The surface this nanobody covers on its target, a bacterial DUF488 family protein, combines a hydrophobic patch of helix and strand residues with neighboring loops that offer tryptophan rings and exposed backbone.

Target: MRRPPGIRVKRAEDPPAADDGIRFLVDRNWPRHLRQEAISVDGWLRDLAPSAALWRRFKDRPDRWGEFLTRYFAELDAKRRLWWPLAQAARKERVTLLYSTRDPLHNCAVALRQYLFAKLSSPGFLYRNSAKN

Starting nanobody: EVQLVESGGGLVQAGGSLGLSCSASGLILRFNTTGWYRQAPGKQREFVARISYAGDITYADTVKGRFTISRDNAKNTVYLQMNSLKPEDTAVYYCSSTRTPRADYWGQGTLVTVSS

Folding the sequences together gives this model.
């Protein structure tokens, strides 16, 4: 099988798959309904999740998803040191982003995947890394 | 199952050097914040050094300039190089790594004794 690794999104409660690769929970808070042993993760991306104020404002507003993405991506732009290692891993290995919220289409993992994919596809991505901090 | 195993402790004379290592299984150190703490007899456990998954390094003021933390991602190992050791550095040194909000993982510790 010759395919580039991708970024997968899964519900945290779903069983781990053999090809999930490196598994990250994307949530500001650990889900209270899940015990720590109930989720197999390699890391917890709490600092890459949307801010509490942003999430509270938009978590029940899928009709404003585009506005949420704009504001969330602005937060992520300030956090390159935190997402850069994740982006580098996604070039070489499967990365699975886990979410614990109800909506499978409008959640932090979906948004972060979209951000990372856009950054990895950007013409300036490699240039910025080689020339600047 | 997550295991952190420290090694490299021992007896050393003041002014000497000692290198500690922390090997991990069941935990990928490059994606987690990992560090060193120490506890002297009769004292509270105190922070020594930490390296974040993004590579940011922090030292306690009492060890700055003498101790160096580093990480070898290929060996899944974190190191603490201790130079210019003083008797006050005598302690059990613990490796710690955080993966979840209440699951700080700890090794069993390695004893460092610095004689005058």

All structures and binding outcomes here are computed, not measured. Numbering runs sequentially along each chain rather than following an antibody scheme. Each variant is built on the template, meaning the best design so far.

## Variant 1: R30K+D56G

Swapping in R30K+D56G is predicted to make the nanobody a weaker binder, so the template stays. In CDR1, R30 has no steady target contact, while D56 in CDR2 forms a salt bridge with target R81. The variant cannot be placed reliably on the target. Losing that charge pair is a plausible cause, though the swaps are not tested separately.

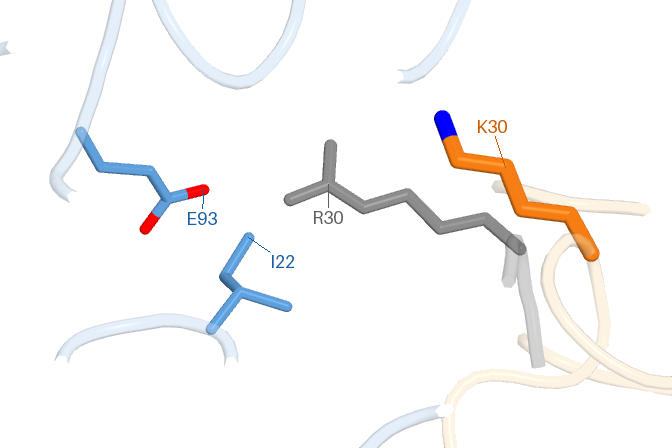
R30K near target I22 and E93, with the old side chain gray, the new one orange and target residues blue. In every panel, a dashed line is a polar contact in that particular model; the text follows the consensus of the predictions, so the two can differ.

## Variant 2: N32L+T100A

With N32L+T100A, predicted affinity rises, and this becomes the template. In CDR1, N32 hydrogen-bonds to the backbone of target D42, whereas L32 only grazes target D42 and G43. In CDR3, A100 rests against target W30 as threonine did, and binder P101 gains a backbone hydrogen bond to target Q36. The loops may be settling into a better fit, but neither swap can take sole credit.

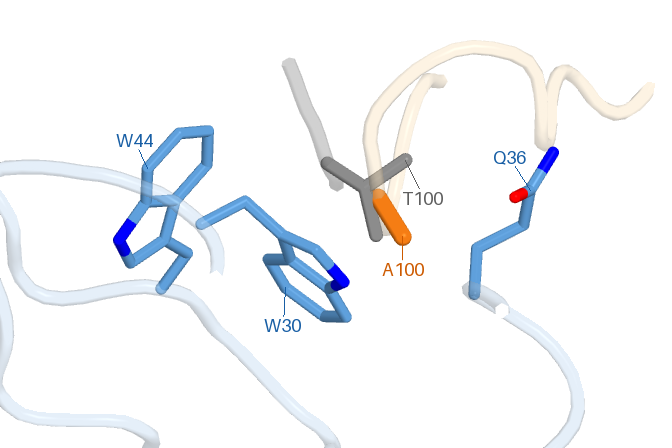
T100A with target W30, Q36 and W44.

## Variant 3: R99K

Modelled binding after R99K is on par with the template's, and the swap is not kept. Lysine preserves this CDR3 position's contact with target V41 and the hydrogen bond to its backbone, which may be why it serves as well. Contact with target D42 goes, as does the bond from binder P101 to target Q36, at no evident cost.

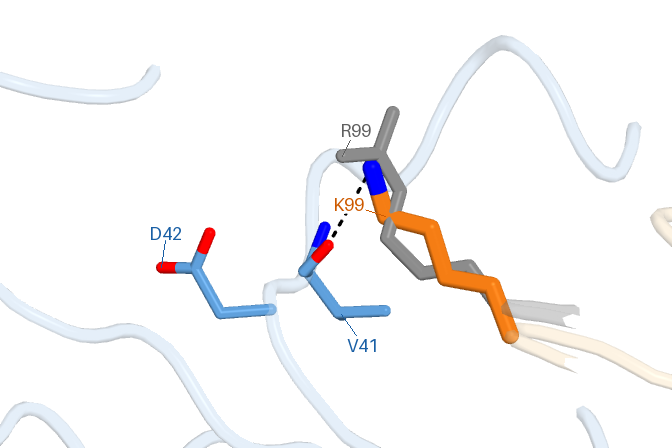
R99K with target V41 and D42.

## Variant 4: L32P+R99L

If the template acquires L32P+R99L, the complex is expected to be far less stable, so both are dropped. No convincing binding mode emerges. Leucine lacks the polar tip that R99 brings to target V41 and D42, and proline could distort CDR1 even though L32 makes little contact. Either might be responsible.

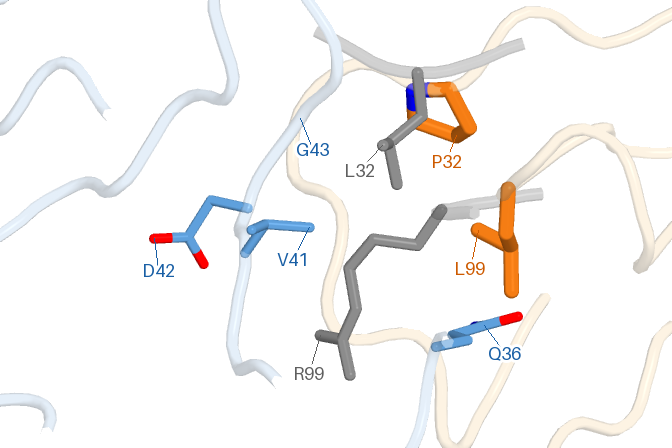
R99L and L32P with target Q36, V41, D42 and G43.

## Variant 5: L32M+G55Q

For L32M+G55Q, the prediction is much weaker binding, and the template stands. Binder L32 only brushes target D42 and G43, and G55 in CDR2 just reaches target R81, yet the variant has no dependable placement. Such light contacts don't explain a loss this large.

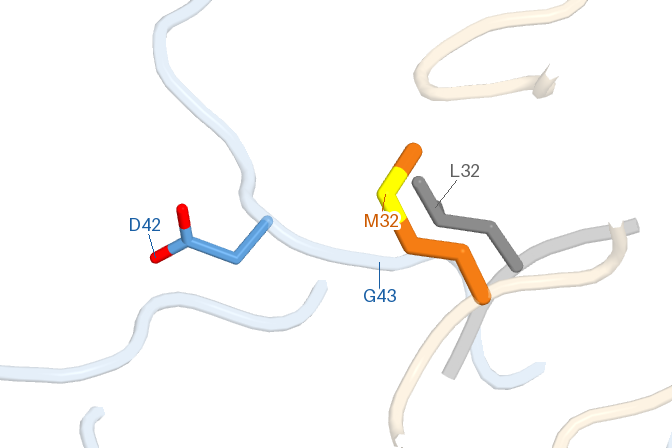
L32M with target D42 and G43.

## Variant 6: F31Y+P101H

The predicted grip of F31Y+P101H loosens sharply, and neither swap is kept. In the template, F31 of CDR1 nestles against target F24, P85 and A89, while P101 lies against target W30 and W44. Both swaps bring polar groups to largely nonpolar contacts, which may be why the variant finds no clear docking position.

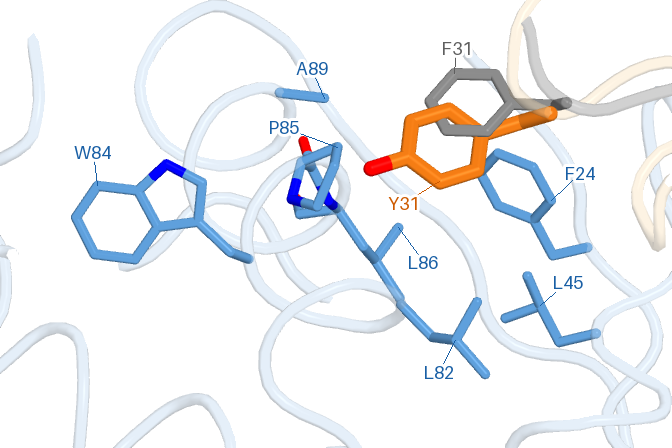
F31Y with target residues including F24, P85 and A89.

## Variant 7: F31L+R99F

Swapping in F31L+R99F gives a far weaker binder in the model, so the template is unchanged. The new contacts are too uncertain to read. Leucine offers less surface to target F24, P85 and A89, and a phenylalanine side chain at binder position 99 cannot hydrogen-bond to the backbone of target V41. Both could contribute.

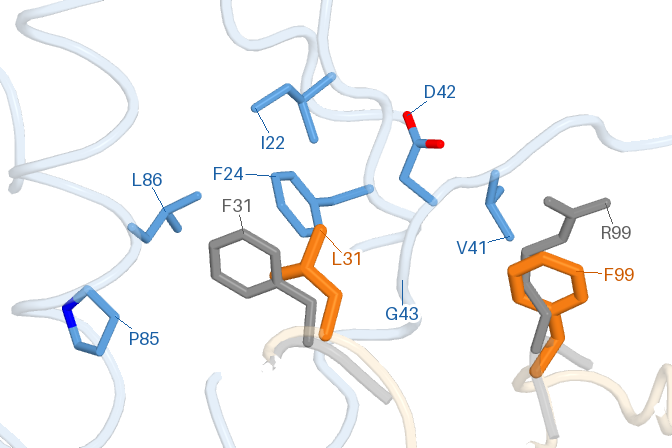
F31L+R99F laid onto the earlier design's pose, with target residues including F24, V41, D42 and P85.

## Variant 8: F31D

With F31D, computed affinity falls steeply, and the swap is discarded. This single change leaves no trustworthy binding mode, which singles out binder position 31 as important. The likely reason is that aspartate gives up the ring's contact with target F24, P85 and A89 and puts a charge where shedding water is costly.

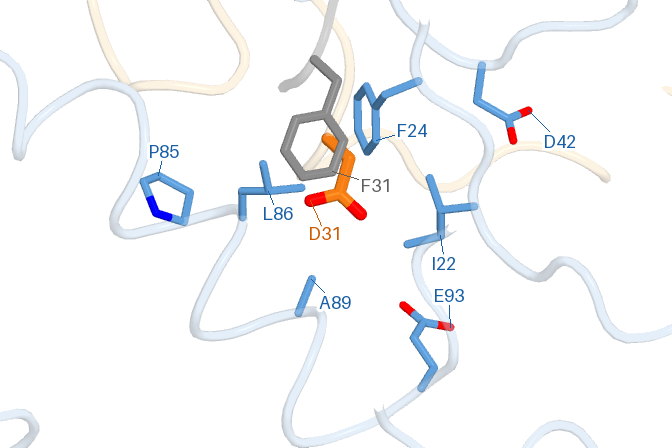
F31D with target residues including F24, P85 and A89.

## Variant 9: L32I+A54S

Predicted binding after L32I+A54S is worse than the template's, so neither carries forward. Like leucine, I32 skims target D42 and G43. In CDR2, S54 keeps alanine's backbone hydrogen bond to target R81 and its contact with target L82. These unchanged contacts leave the decline unexplained.

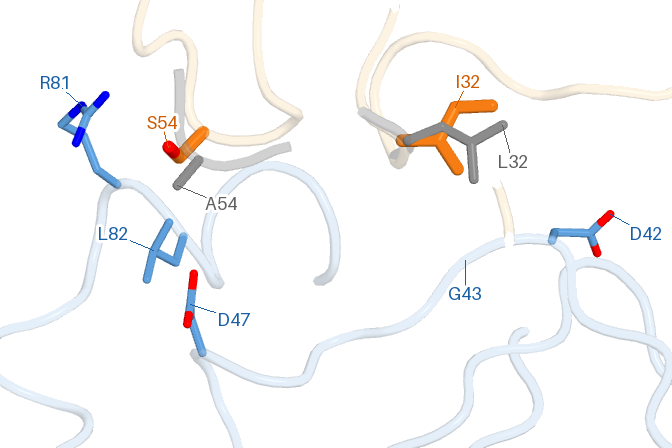
A54S and L32I with target residues including D42, G43, R81 and L82.

## Variant 10: A100T+R102G

If the template takes on A100T+R102G, the modelled complex is about as stable as before, and the pair is not adopted. Threonine still sits against target W30. Glycine loses R102's faint contact with target Q36, and binder P101 loses its hydrogen bond to that same residue. Both swapped positions look tolerant, unless their effects cancel.

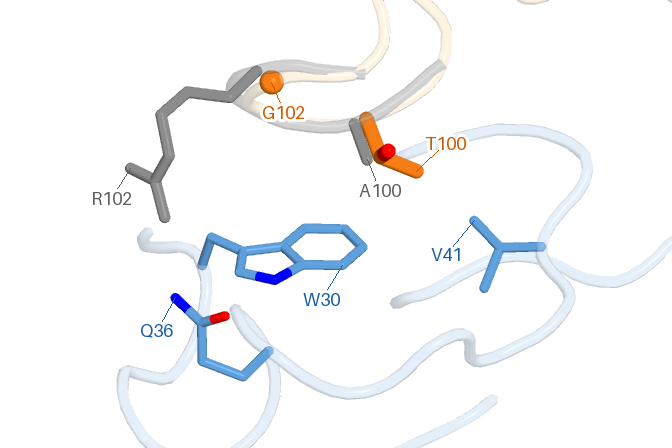
A100T and R102G with target W30, Q36 and V41.

## Variant 11: D56S+P101T

The computed call on D56S+P101T is greatly weakened binding, so the template holds. In this template D56 only grazes target R81, whereas P101 meets target W30 and W44 and hydrogen-bonds to Q36. The variant has no well-defined placement. I suspect the loss of proline's rigid ring, which suits flat aromatic faces, but D56S cannot be ruled out.

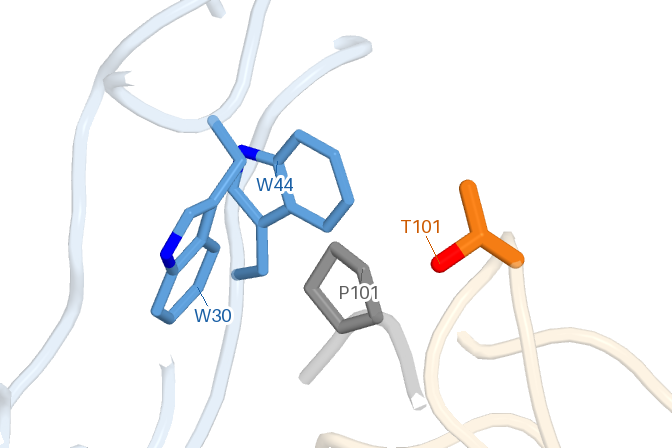
P101T laid onto the earlier design's pose, with target W30 and W44.

## Variant 12: I28V+F31Y

The grip of I28V+F31Y is predicted to be far looser, and both swaps are dropped. No reliable complex emerges. Valine shortens the CDR1 side chain that leans on target I22 and D42, while tyrosine adds a hydroxyl near target F24, P85 and A89. Both variants containing F31Y fare badly, which casts suspicion on the hydroxyl, although each carries a second swap.

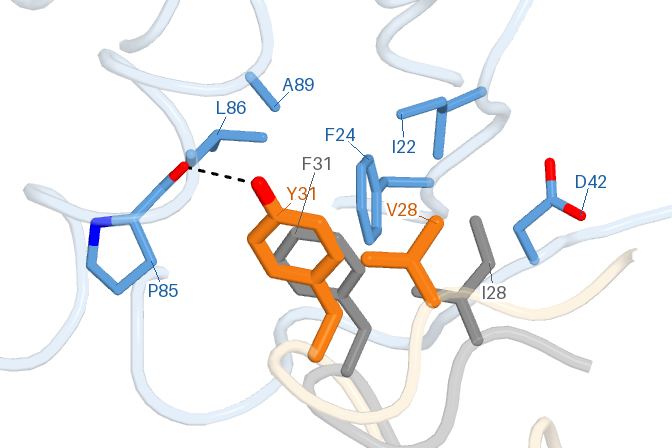
F31Y and I28V with target residues including I22, F24, D42 and A89.

## Variant 13: F31W

Swapping in F31W yields a stronger predicted binder, which becomes the template. Tryptophan keeps the contacts with target F24, P85 and A89 and reaches I22 and L86 as well. Its larger ring system probably fills the hydrophobic patch more completely, outweighing the contact that binder R99 loses with target D42.

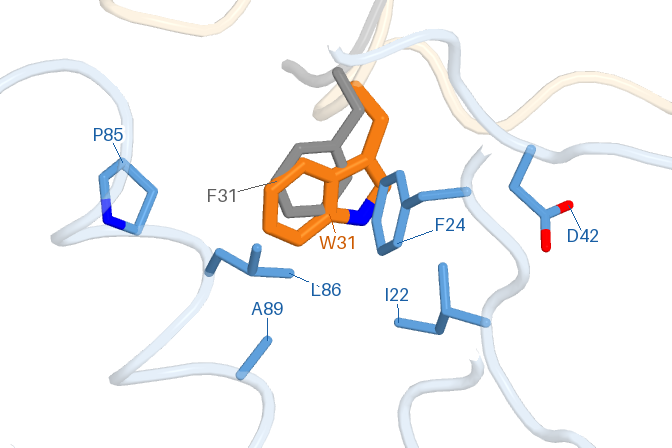
F31W with target I22, F24, D42, P85, L86 and A89.

## Variant 14: G55P+R99K

With G55P+R99K, modelled affinity rises, and both swaps join the template. Where G55 hardly met target R81, P55 makes a backbone hydrogen bond to it. K99 keeps arginine's contact with target V41 and restores the hydrogen bond to that residue's backbone. Proline may hold CDR2 in a useful shape. R99K alone was neutral, but on an earlier template, so the gain belongs to the pair.

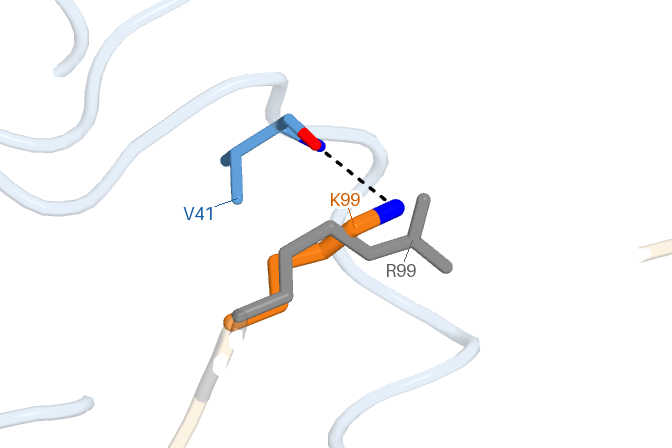
R99K with target V41.

## Variant 15: D104E

Expected binding after D104E is level with the template's, and the swap is not kept. Neither acidic side chain makes a lasting target contact from this CDR3 position, so the extra length presumably has little to act on.

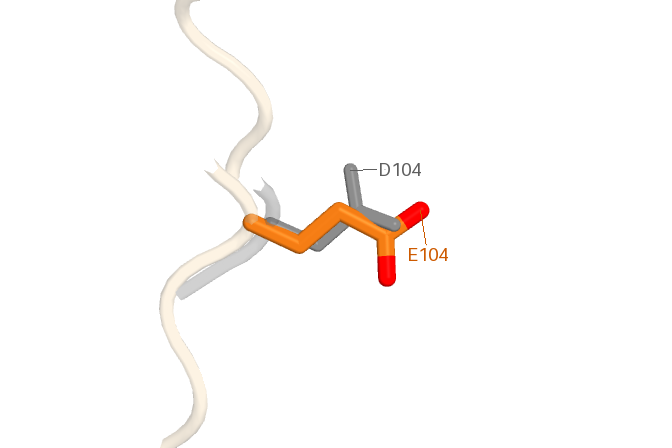
D104E, with no target residue close enough to be drawn.

## What this target wants

The best design is variant 14, which carries F31W+N32L+G55P+R99K+T100A. It is predicted to bind far better than the starting nanobody, with moderate confidence in the modelled interface.

Final nanobody: EVQLVESGGGLVQAGGSLGLSCSASGLILRWLTTGWYRQAPGKQREFVARISYAPDITYADTVKGRFTISRDNAKNTVYLQMNSLKPEDTAVYYCSSTKAPRADYWGQGTLVTVSS

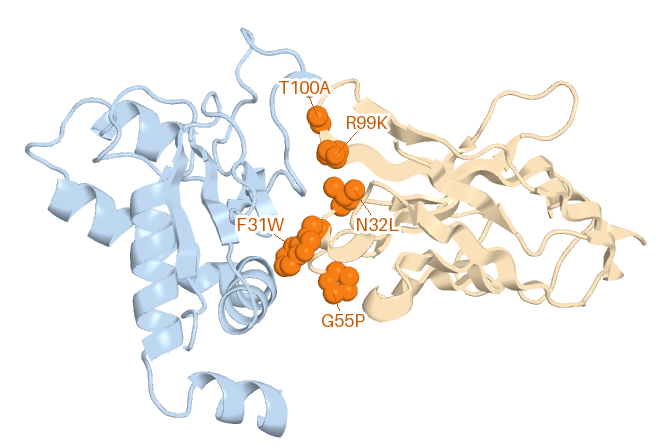
The whole final complex, with the target pale blue, the binder pale orange and side chains that differ from the start as orange spheres.

The predictions most clearly favor a large hydrophobic aromatic at binder position 31, facing target F24, P85, L86 and A89. Tryptophan beats phenylalanine, and aspartate is strongly disfavored. Tyrosine and leucine also look risky, though they appear only in double swaps.

In CDR3, the favored designs keep P101 against target W30 and W44, and a long, basic hydrogen-bond donor, lysine or arginine, at position 99 beside target V41. Variants with hydrophobic residues at 99, or histidine or threonine at 101, do poorly, again only in pairs. Binder position 100 appears to accept alanine or threonine, and 102 and 104 seem permissive.

In CDR2, the best model has P55 and an acidic D56 engaging target R81. Binder Y53, never varied, lies against target L45, L82 and P85 and hydrogen-bonds to the L82 backbone. In CDR1, I would keep I28, which contacts target D42, and also L32: it makes little contact, yet every variant that replaces this leucine, always alongside another swap, is predicted to bind worse.